Designing a nanobody against a cupin protein from Amorphus

The target is a quercetin dioxygenase-like cupin family protein from Amorphus, possibly just one domain of it. Its sequence is: MAGLSVTLDETTWHPWEDPEQGRDDRVSWTTVFPEHLAPVVGIADIDPGGALPRHYHAPVEIYHVIEGVGEVEIAGEIHSLREGVTAYVPANAWHETRNTGEGPLRILYFFPEARFEDVDYHFR

The site spans a short helix, several strands and nearby loops, mixing many acidic side chains with a tryptophan, prolines and arginines.

The binder is a nanobody that starts as: DVQLQASGGGSVQAGGSLRLSCVASQNLSSFRNIGWYRQVPGSQRERVALILGKSLLYAGSVEGRFTISRDNAKNSIYLQMNNLKPEDSAVYYCRATTREYYWGQGTQVTVSS

This is the structural model for those sequences.
Amino acid sequence: MAGLSVTLDETTWHPWEDPEQGRDDRVSWTTVFPEHLAPVVGIADIDPGGALPRHYHAPVEIYHVIEGVGEVEIAGEIHSLREGVTAYVPANAWHETRNTGEGPLRILYFFPEARFEDVDYHFR
Amino acid sequence: DVQLQASGGGSVQAGGSLRLSCVASQNLSSFRNIGWYRQVPGSQRERVALILGKSLLYAGSVEGRFTISRDNAKNSIYLQMNNLKPEDSAVYYCRATTREYYWGQGTQVTVSS
């Protein structure tokens, strides 16, 4: 493969849905590359008051805040989010991400060592 | 500064239809997203439908009944609301997103049983 470049307008965006947590229409997300490729790179857009509910997954995850303000709770510890913050979510760590501001919170997320098709989200 | 002009609200009986329009002051491609939100008194504004790149996203409560669309040449988006229910009664707002949110003025939709 010669490599890929993808603009976000070309990706498919999804509302946040989970069998146990339901839908949060304030959260929209997309993945940039095909789900069989590693690493995973994606964008989450979170409206004010929206949250990525508390969950964990086996792969390490990294956030980079493109813009906005919020918080991520990782393994019981709260970290402030603002433009430029990079957060490290350890393997299997519980985490929850919230938009605490009045504007859009946009986060680049990626799983350095996983394919999206292999990431299992656990909410309990 | 982004300006949005919403129109098309009104009163209709349950089972009826309405079409909302929103005209933006600039090209729709300049927005990360643009769409419709609604609010009943005492509640927060909730998303109804959103255009996000090539994707159309709907609240679960309106999926299958409402259709969002756009006309790029007119810098306009539309919300076709079919099979309206009394719980759809609300003030409807269009919103465009860049690094901040821009809201249009509301247009009242009232659905009588």

Numbering runs sequentially along each chain, without an antibody scheme, and CDR1 to CDR3 are the binder's binding loops. All structures and outcomes here are computed predictions, untested by experiment.

Let's talk about Leu52→Gln in CDR2. It is predicted to help binding. Leucine rests against the target's Trp13. Glutamine keeps that contact and adds hydrogen bonds to the target's Ser28 and Asp45, so its amide probably suits this partly polar spot better. This becomes the working design.

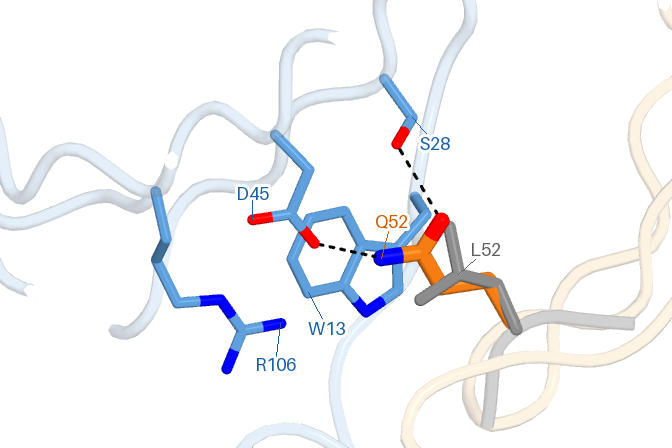
Leu52→Gln, with the old side chain gray, the new one orange, and the target's Trp13, Ser28, Asp45 and Arg106 blue. The close-ups each come from a single predicted structure, whose polar contacts are dashed; some don't hold up in repeat predictions, and the text doesn't count them.

Here Ser29→Asn in CDR1 and Leu57→Val in CDR2 together lower predicted binding. Position 29 has no lasting target contact either way. Leu57 lies against the target's Trp13 and His14, whereas the shorter valine trades His14 for Pro15, perhaps a poorer fit. The pair is dropped.

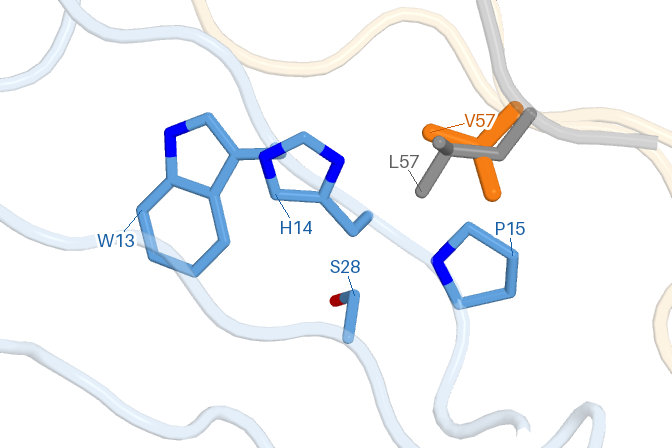
Leu57→Val beside the target's Trp13, His14 and Pro15.

The combination of Lys54→Asp and Ala59→His in CDR2 with Arg99→Tyr in CDR3, compared with the working design, is predicted to reduce affinity. Position 54 trades packing against the target's Glu10 and Thr12 for a backbone hydrogen bond with Asp9, and His59 gains a hydrogen bond to the target's Asp25. But neutral tyrosine loses Arg99's salt bridges to the target's Glu67 and Glu83, and the binder's framework Arg47 loses its bridge to the target's Asp47. The lost charge pairs may outweigh the gains, and none of these swaps stays.

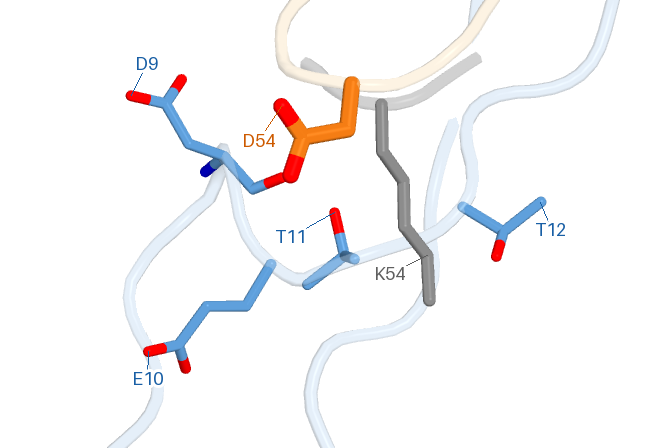
Lys54→Asp beside the target's Asp9 through Thr12.

With Glu100→Gln introduced in CDR3, modelled affinity holds about steady. Glutamate has no stable partner on the target, and glutamine only grazes its Pro104, so this charge seems to matter little. The working design is unchanged.

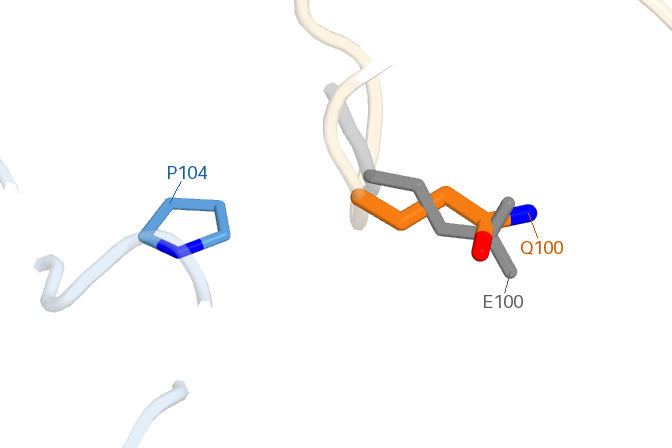
Glu100→Gln near the target's Pro104.

Let's talk about Arg32→Phe in CDR1, with Gly53→Asp and Leu57→Met in CDR2. Together they hurt predicted binding badly and are discarded. Beforehand, Arg32 forms a salt bridge with the target's Glu67, Gly53 brushes its Asp9, and Leu57 meets its Trp13 and His14. Afterward, the binder cannot be placed reliably, so its contacts are unknown. Removing a positive charge and adding a negative one plausibly suits this acidic surface poorly.

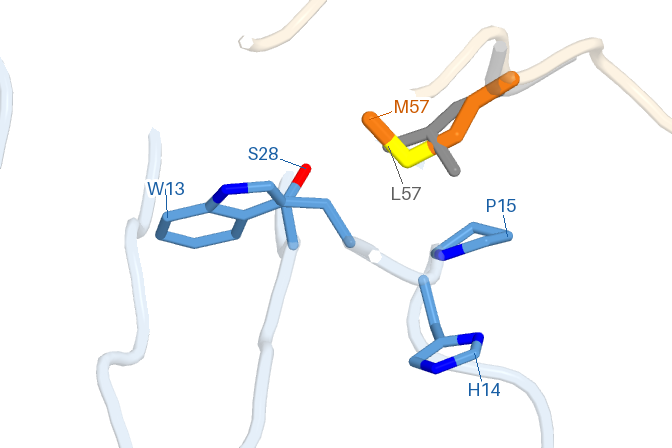
Leu57→Met with the target's Trp13, His14 and Pro15.

Here Leu57→Val alone lowers computed binding. Valine again touches the target's Trp13 and Pro15 but leaves His14, suggesting that leucine's longer reach matters. The binder's Lys54 gains a backbone hydrogen bond with the target's Thr11, and the binder's Thr97 settles against the target's Pro104, apparently without compensating. Leucine stays.

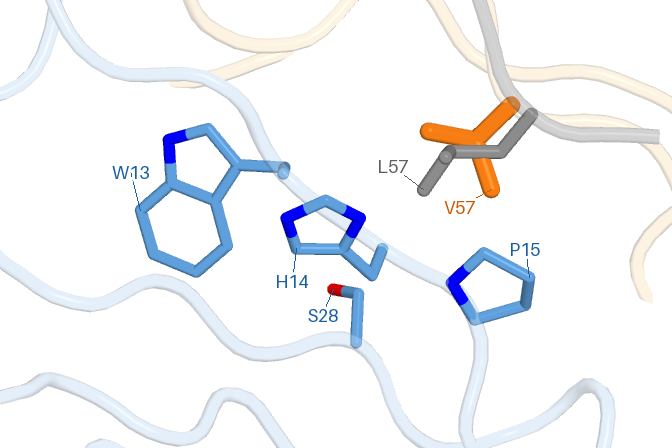
Leu57→Val among the target's Trp13, His14, Pro15 and Ser28.

Pairing Asn33→Glu in CDR1 with Gln52→Phe is predicted to reduce affinity sharply relative to the working design. Position 33 makes no steady contact in either form. Phenylalanine still leans on the target's Trp13 but cannot hydrogen-bond to Ser28 and Asp45, and the binder's Arg47 loses its salt bridge. These polar losses are a likely cause, and both swaps are dropped.

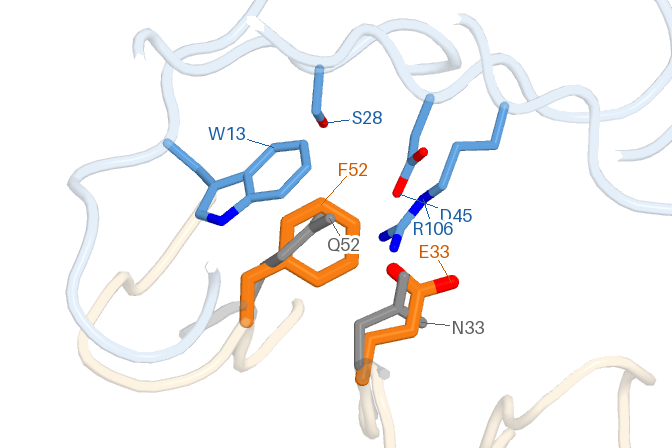
Gln52→Phe and Asn33→Glu with the target's Trp13, Ser28, Asp45 and Arg106.

With Ser29→Asn, Leu56→Glu and Glu100→Gln introduced, one in each CDR, predicted affinity rises. Positions 29 and 56 have no lasting target contact before or after, and Gln100 only skims the target's Pro104. The binder's Lys54 and Thr97 gain the same contacts seen with Leu57→Val, which fares worse, so contacts do not explain the improvement. All three swaps join the working design.

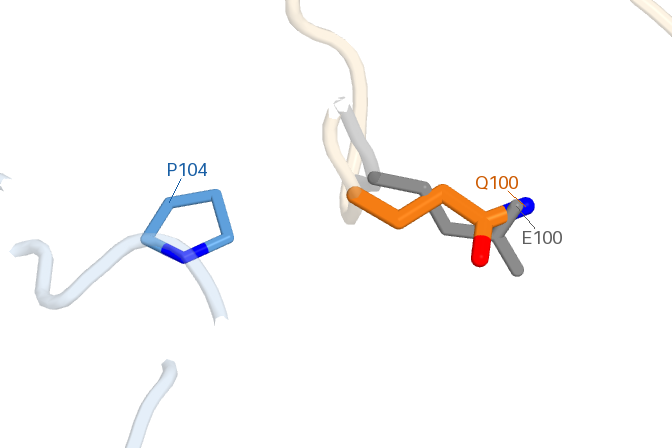
Glu100→Gln beside the target's Pro104.

Let's talk about Asn33→Tyr. It is expected to hurt binding. Asparagine hardly reaches the target's Asp45, while the larger ring packs against it. Elsewhere, the binder's Gln44 loses a hydrogen bond to the target's Arg26. The contacts give no clear reason for the decline, and the swap is set aside.

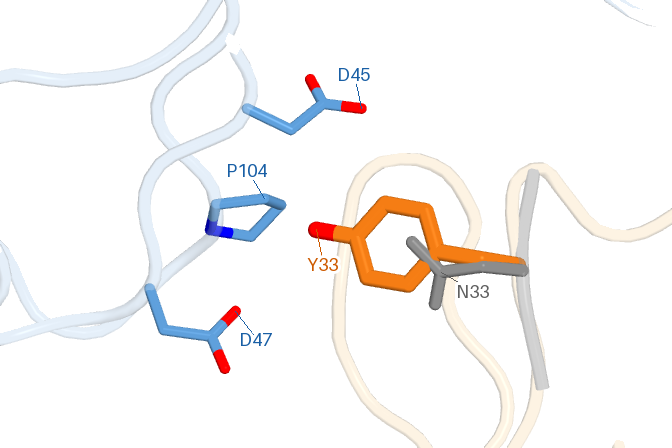
Asn33→Tyr near the target's Asp45, Asp47 and Pro104.

Here Leu57→Val, now in the updated working design, lowers modelled binding. Valine once more exchanges the target's His14 for Pro15. New contacts from the binder's Ala59 and Gly60 to the target's Asp25 seem too little to offset that, so leucine remains.

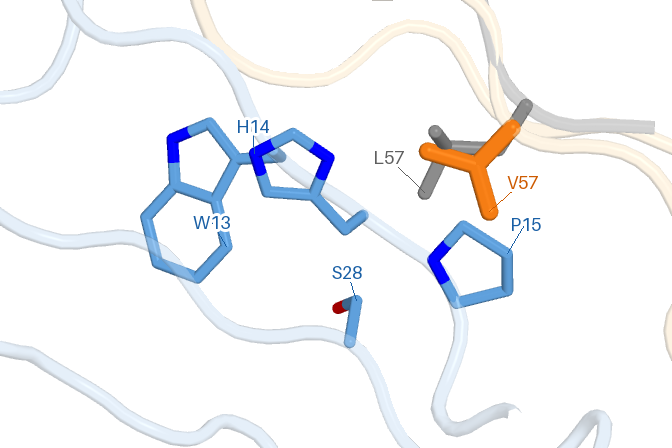
Leu57→Val alongside the target's Trp13, His14 and Pro15.

Gly53→Asp, compared with the working design, is predicted to reduce affinity. Glycine touches the target only lightly, whereas aspartate presses against its Leu8, Asp9 and Trp13 and hydrogen-bonds to Trp13. The binder's Lys54 trades its backbone bond with the target's Thr11 for a bond to the Glu10 backbone. Crowding, or an acid placed beside Asp9, may cost more than the extra contacts repay. Glycine stays.

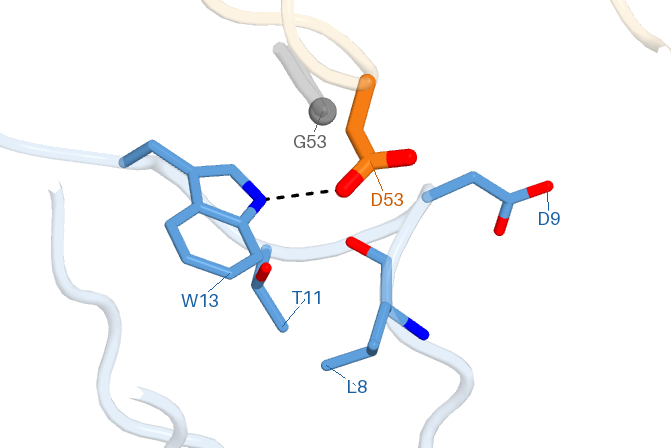
Gly53→Asp among the target's Leu8, Asp9, Thr11 and Trp13.

With Tyr58→Asp introduced in CDR2, computed affinity is about level. Aspartate keeps the backbone hydrogen bond to the target's Arg23 and adds a salt bridge to it. However, the binder's Glu63 loses its own bridge to Arg23, while the binder's Arg47 and Gln44 lose a salt bridge and a hydrogen bond, respectively. Gains and losses may cancel, and tyrosine is retained.

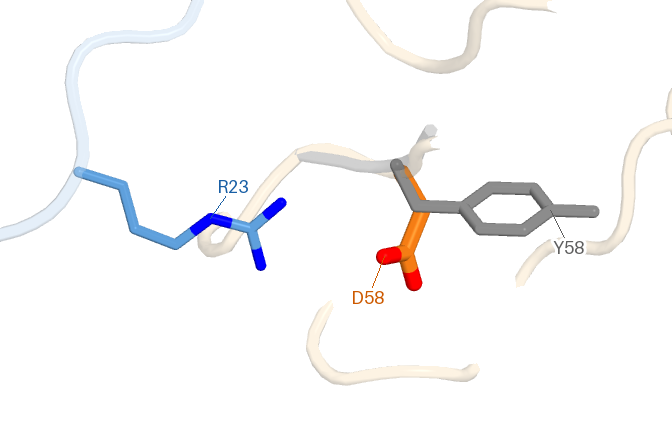
Tyr58→Asp beside the target's Arg23.

Let's talk about Ser30→Arg in CDR1 together with Leu57→Val. The pair greatly hurts predicted binding. Neither residue at position 30 holds a steady target contact, and valine makes its familiar shift from the target's His14 to Pro15. That leaves the size of the drop unexplained. Neither swap is kept.

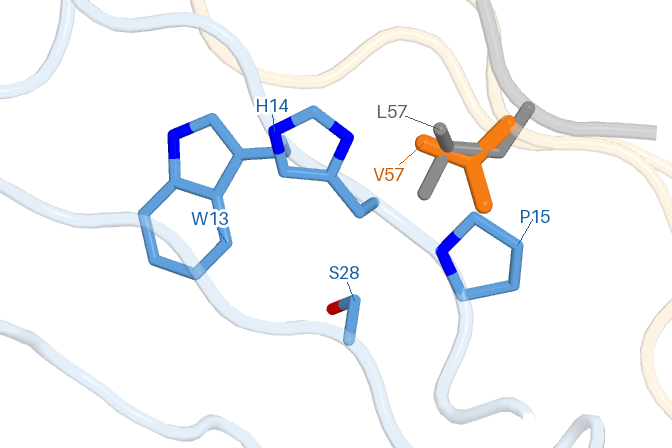
Leu57→Val with the target's Trp13, His14, Pro15 and Ser28.

Here Gln52→Lys lowers predicted binding steeply. Lysine keeps contact with the target's Trp13 and Ser28 and even forms a salt bridge with Asp45, but it brings a positive charge close to the target's Arg106. The binder's Arg47 also switches its bridge from the target's Asp47 to Asp25. Repulsion and this rearrangement may both contribute, and glutamine stays.

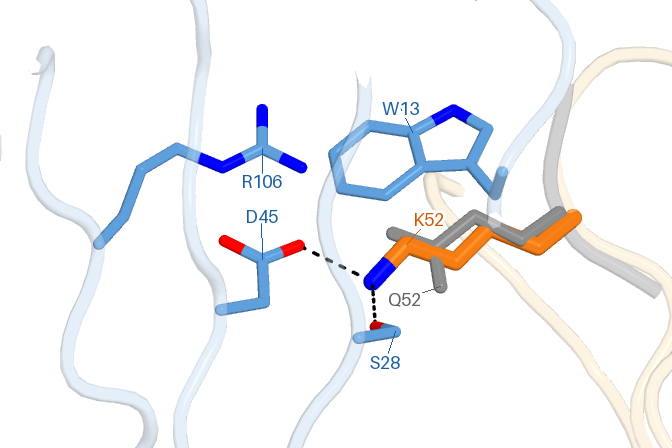
Gln52→Lys among the target's Trp13, Ser28, Asp45 and Arg106.

Ser55→Thr in CDR2, compared with the working design, is predicted to reduce affinity. Both residues sit against the target's Trp13 and hydrogen-bond to its backbone. Threonine's extra methyl group may nudge the loop, since the binder's Lys54 again shifts its bonding from the target's Thr11 to Glu10. Serine remains.

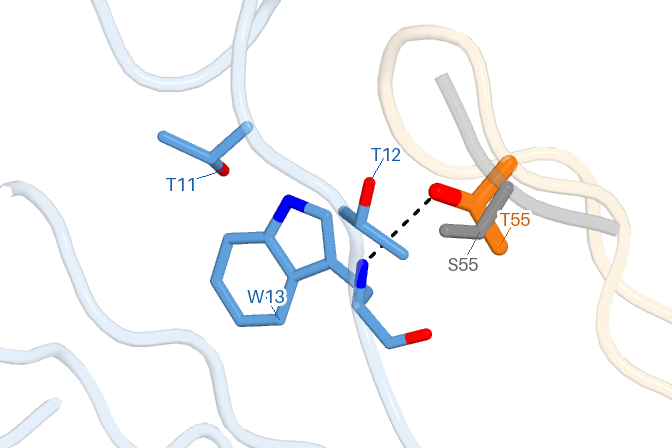
Ser55→Thr beside the target's Thr11, Thr12 and Trp13.

With Asn33→Tyr and the CDR3 swap Arg95→Asn introduced, modelled affinity rises. Tyrosine packs against the target's Asp45 as before, while position 95 gives up its salt bridge to the target's Asp47. The binder's Tyr37 now packs against Asp47, and the binder's Arg47 moves from the target's Asp25 to Arg26 and Ser28. Since tyrosine alone fares worse, the smaller Asn95 may give the ring and its neighbors room to settle, though Arg95→Asn is never tried alone. Both swaps are kept.

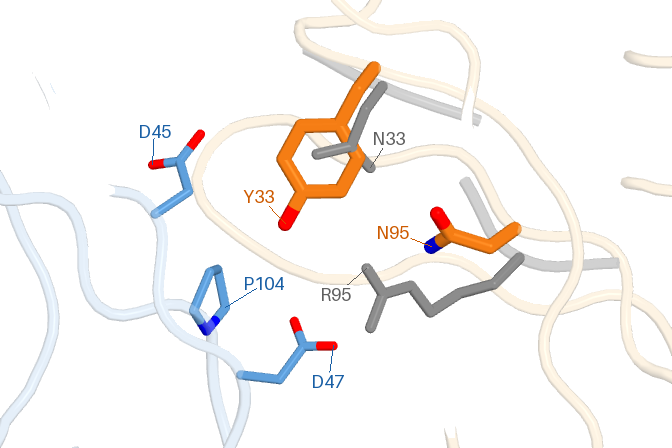
Asn33→Tyr and Arg95→Asn with the target's Asp45, Asp47 and Pro104.

This is the best design overall, carrying Ser29→Asn, Asn33→Tyr, Leu52→Gln, Leu56→Glu, Arg95→Asn and Glu100→Gln. Its interface is modelled with confidence, and it is predicted to bind far better than the start.

Its sequence is: DVQLQASGGGSVQAGGSLRLSCVASQNLNSFRYIGWYRQVPGSQRERVALIQGKSELYAGSVEGRFTISRDNAKNSIYLQMNNLKPEDSAVYYCNATTRQYYWGQGTQVTVSS

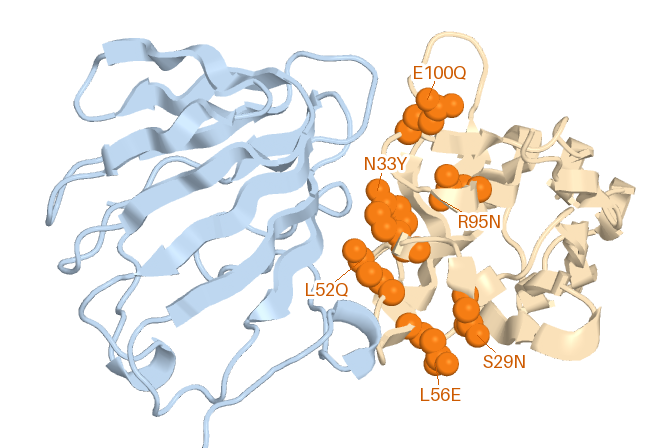
The final complex, with the target pale blue, the binder pale orange and the changed side chains as orange spheres.

The predictions favor a CDR2 fitted closely around the target's Trp13. That means a neutral, hydrogen-bonding glutamine at binder position 52, small residues at 53 and 55, and a leucine at 57 that reaches the target's His14. They disfavor lysine at 52, aspartate at 53, threonine at 55 and valine at 57, even where these add contacts.

Around that core, the favored designs keep the binder's Arg32, Arg47 and Arg99 paired with the target's Glu67, Asp47 and Glu83, and the binder's Tyr37 and Tyr101 hydrogen-bonded to Asp47. Tyrosine at binder position 33 is favored alongside asparagine at 95, but not arginine. On this acidic surface, a salt bridge is best judged together with the charges nearby and the contacts it displaces.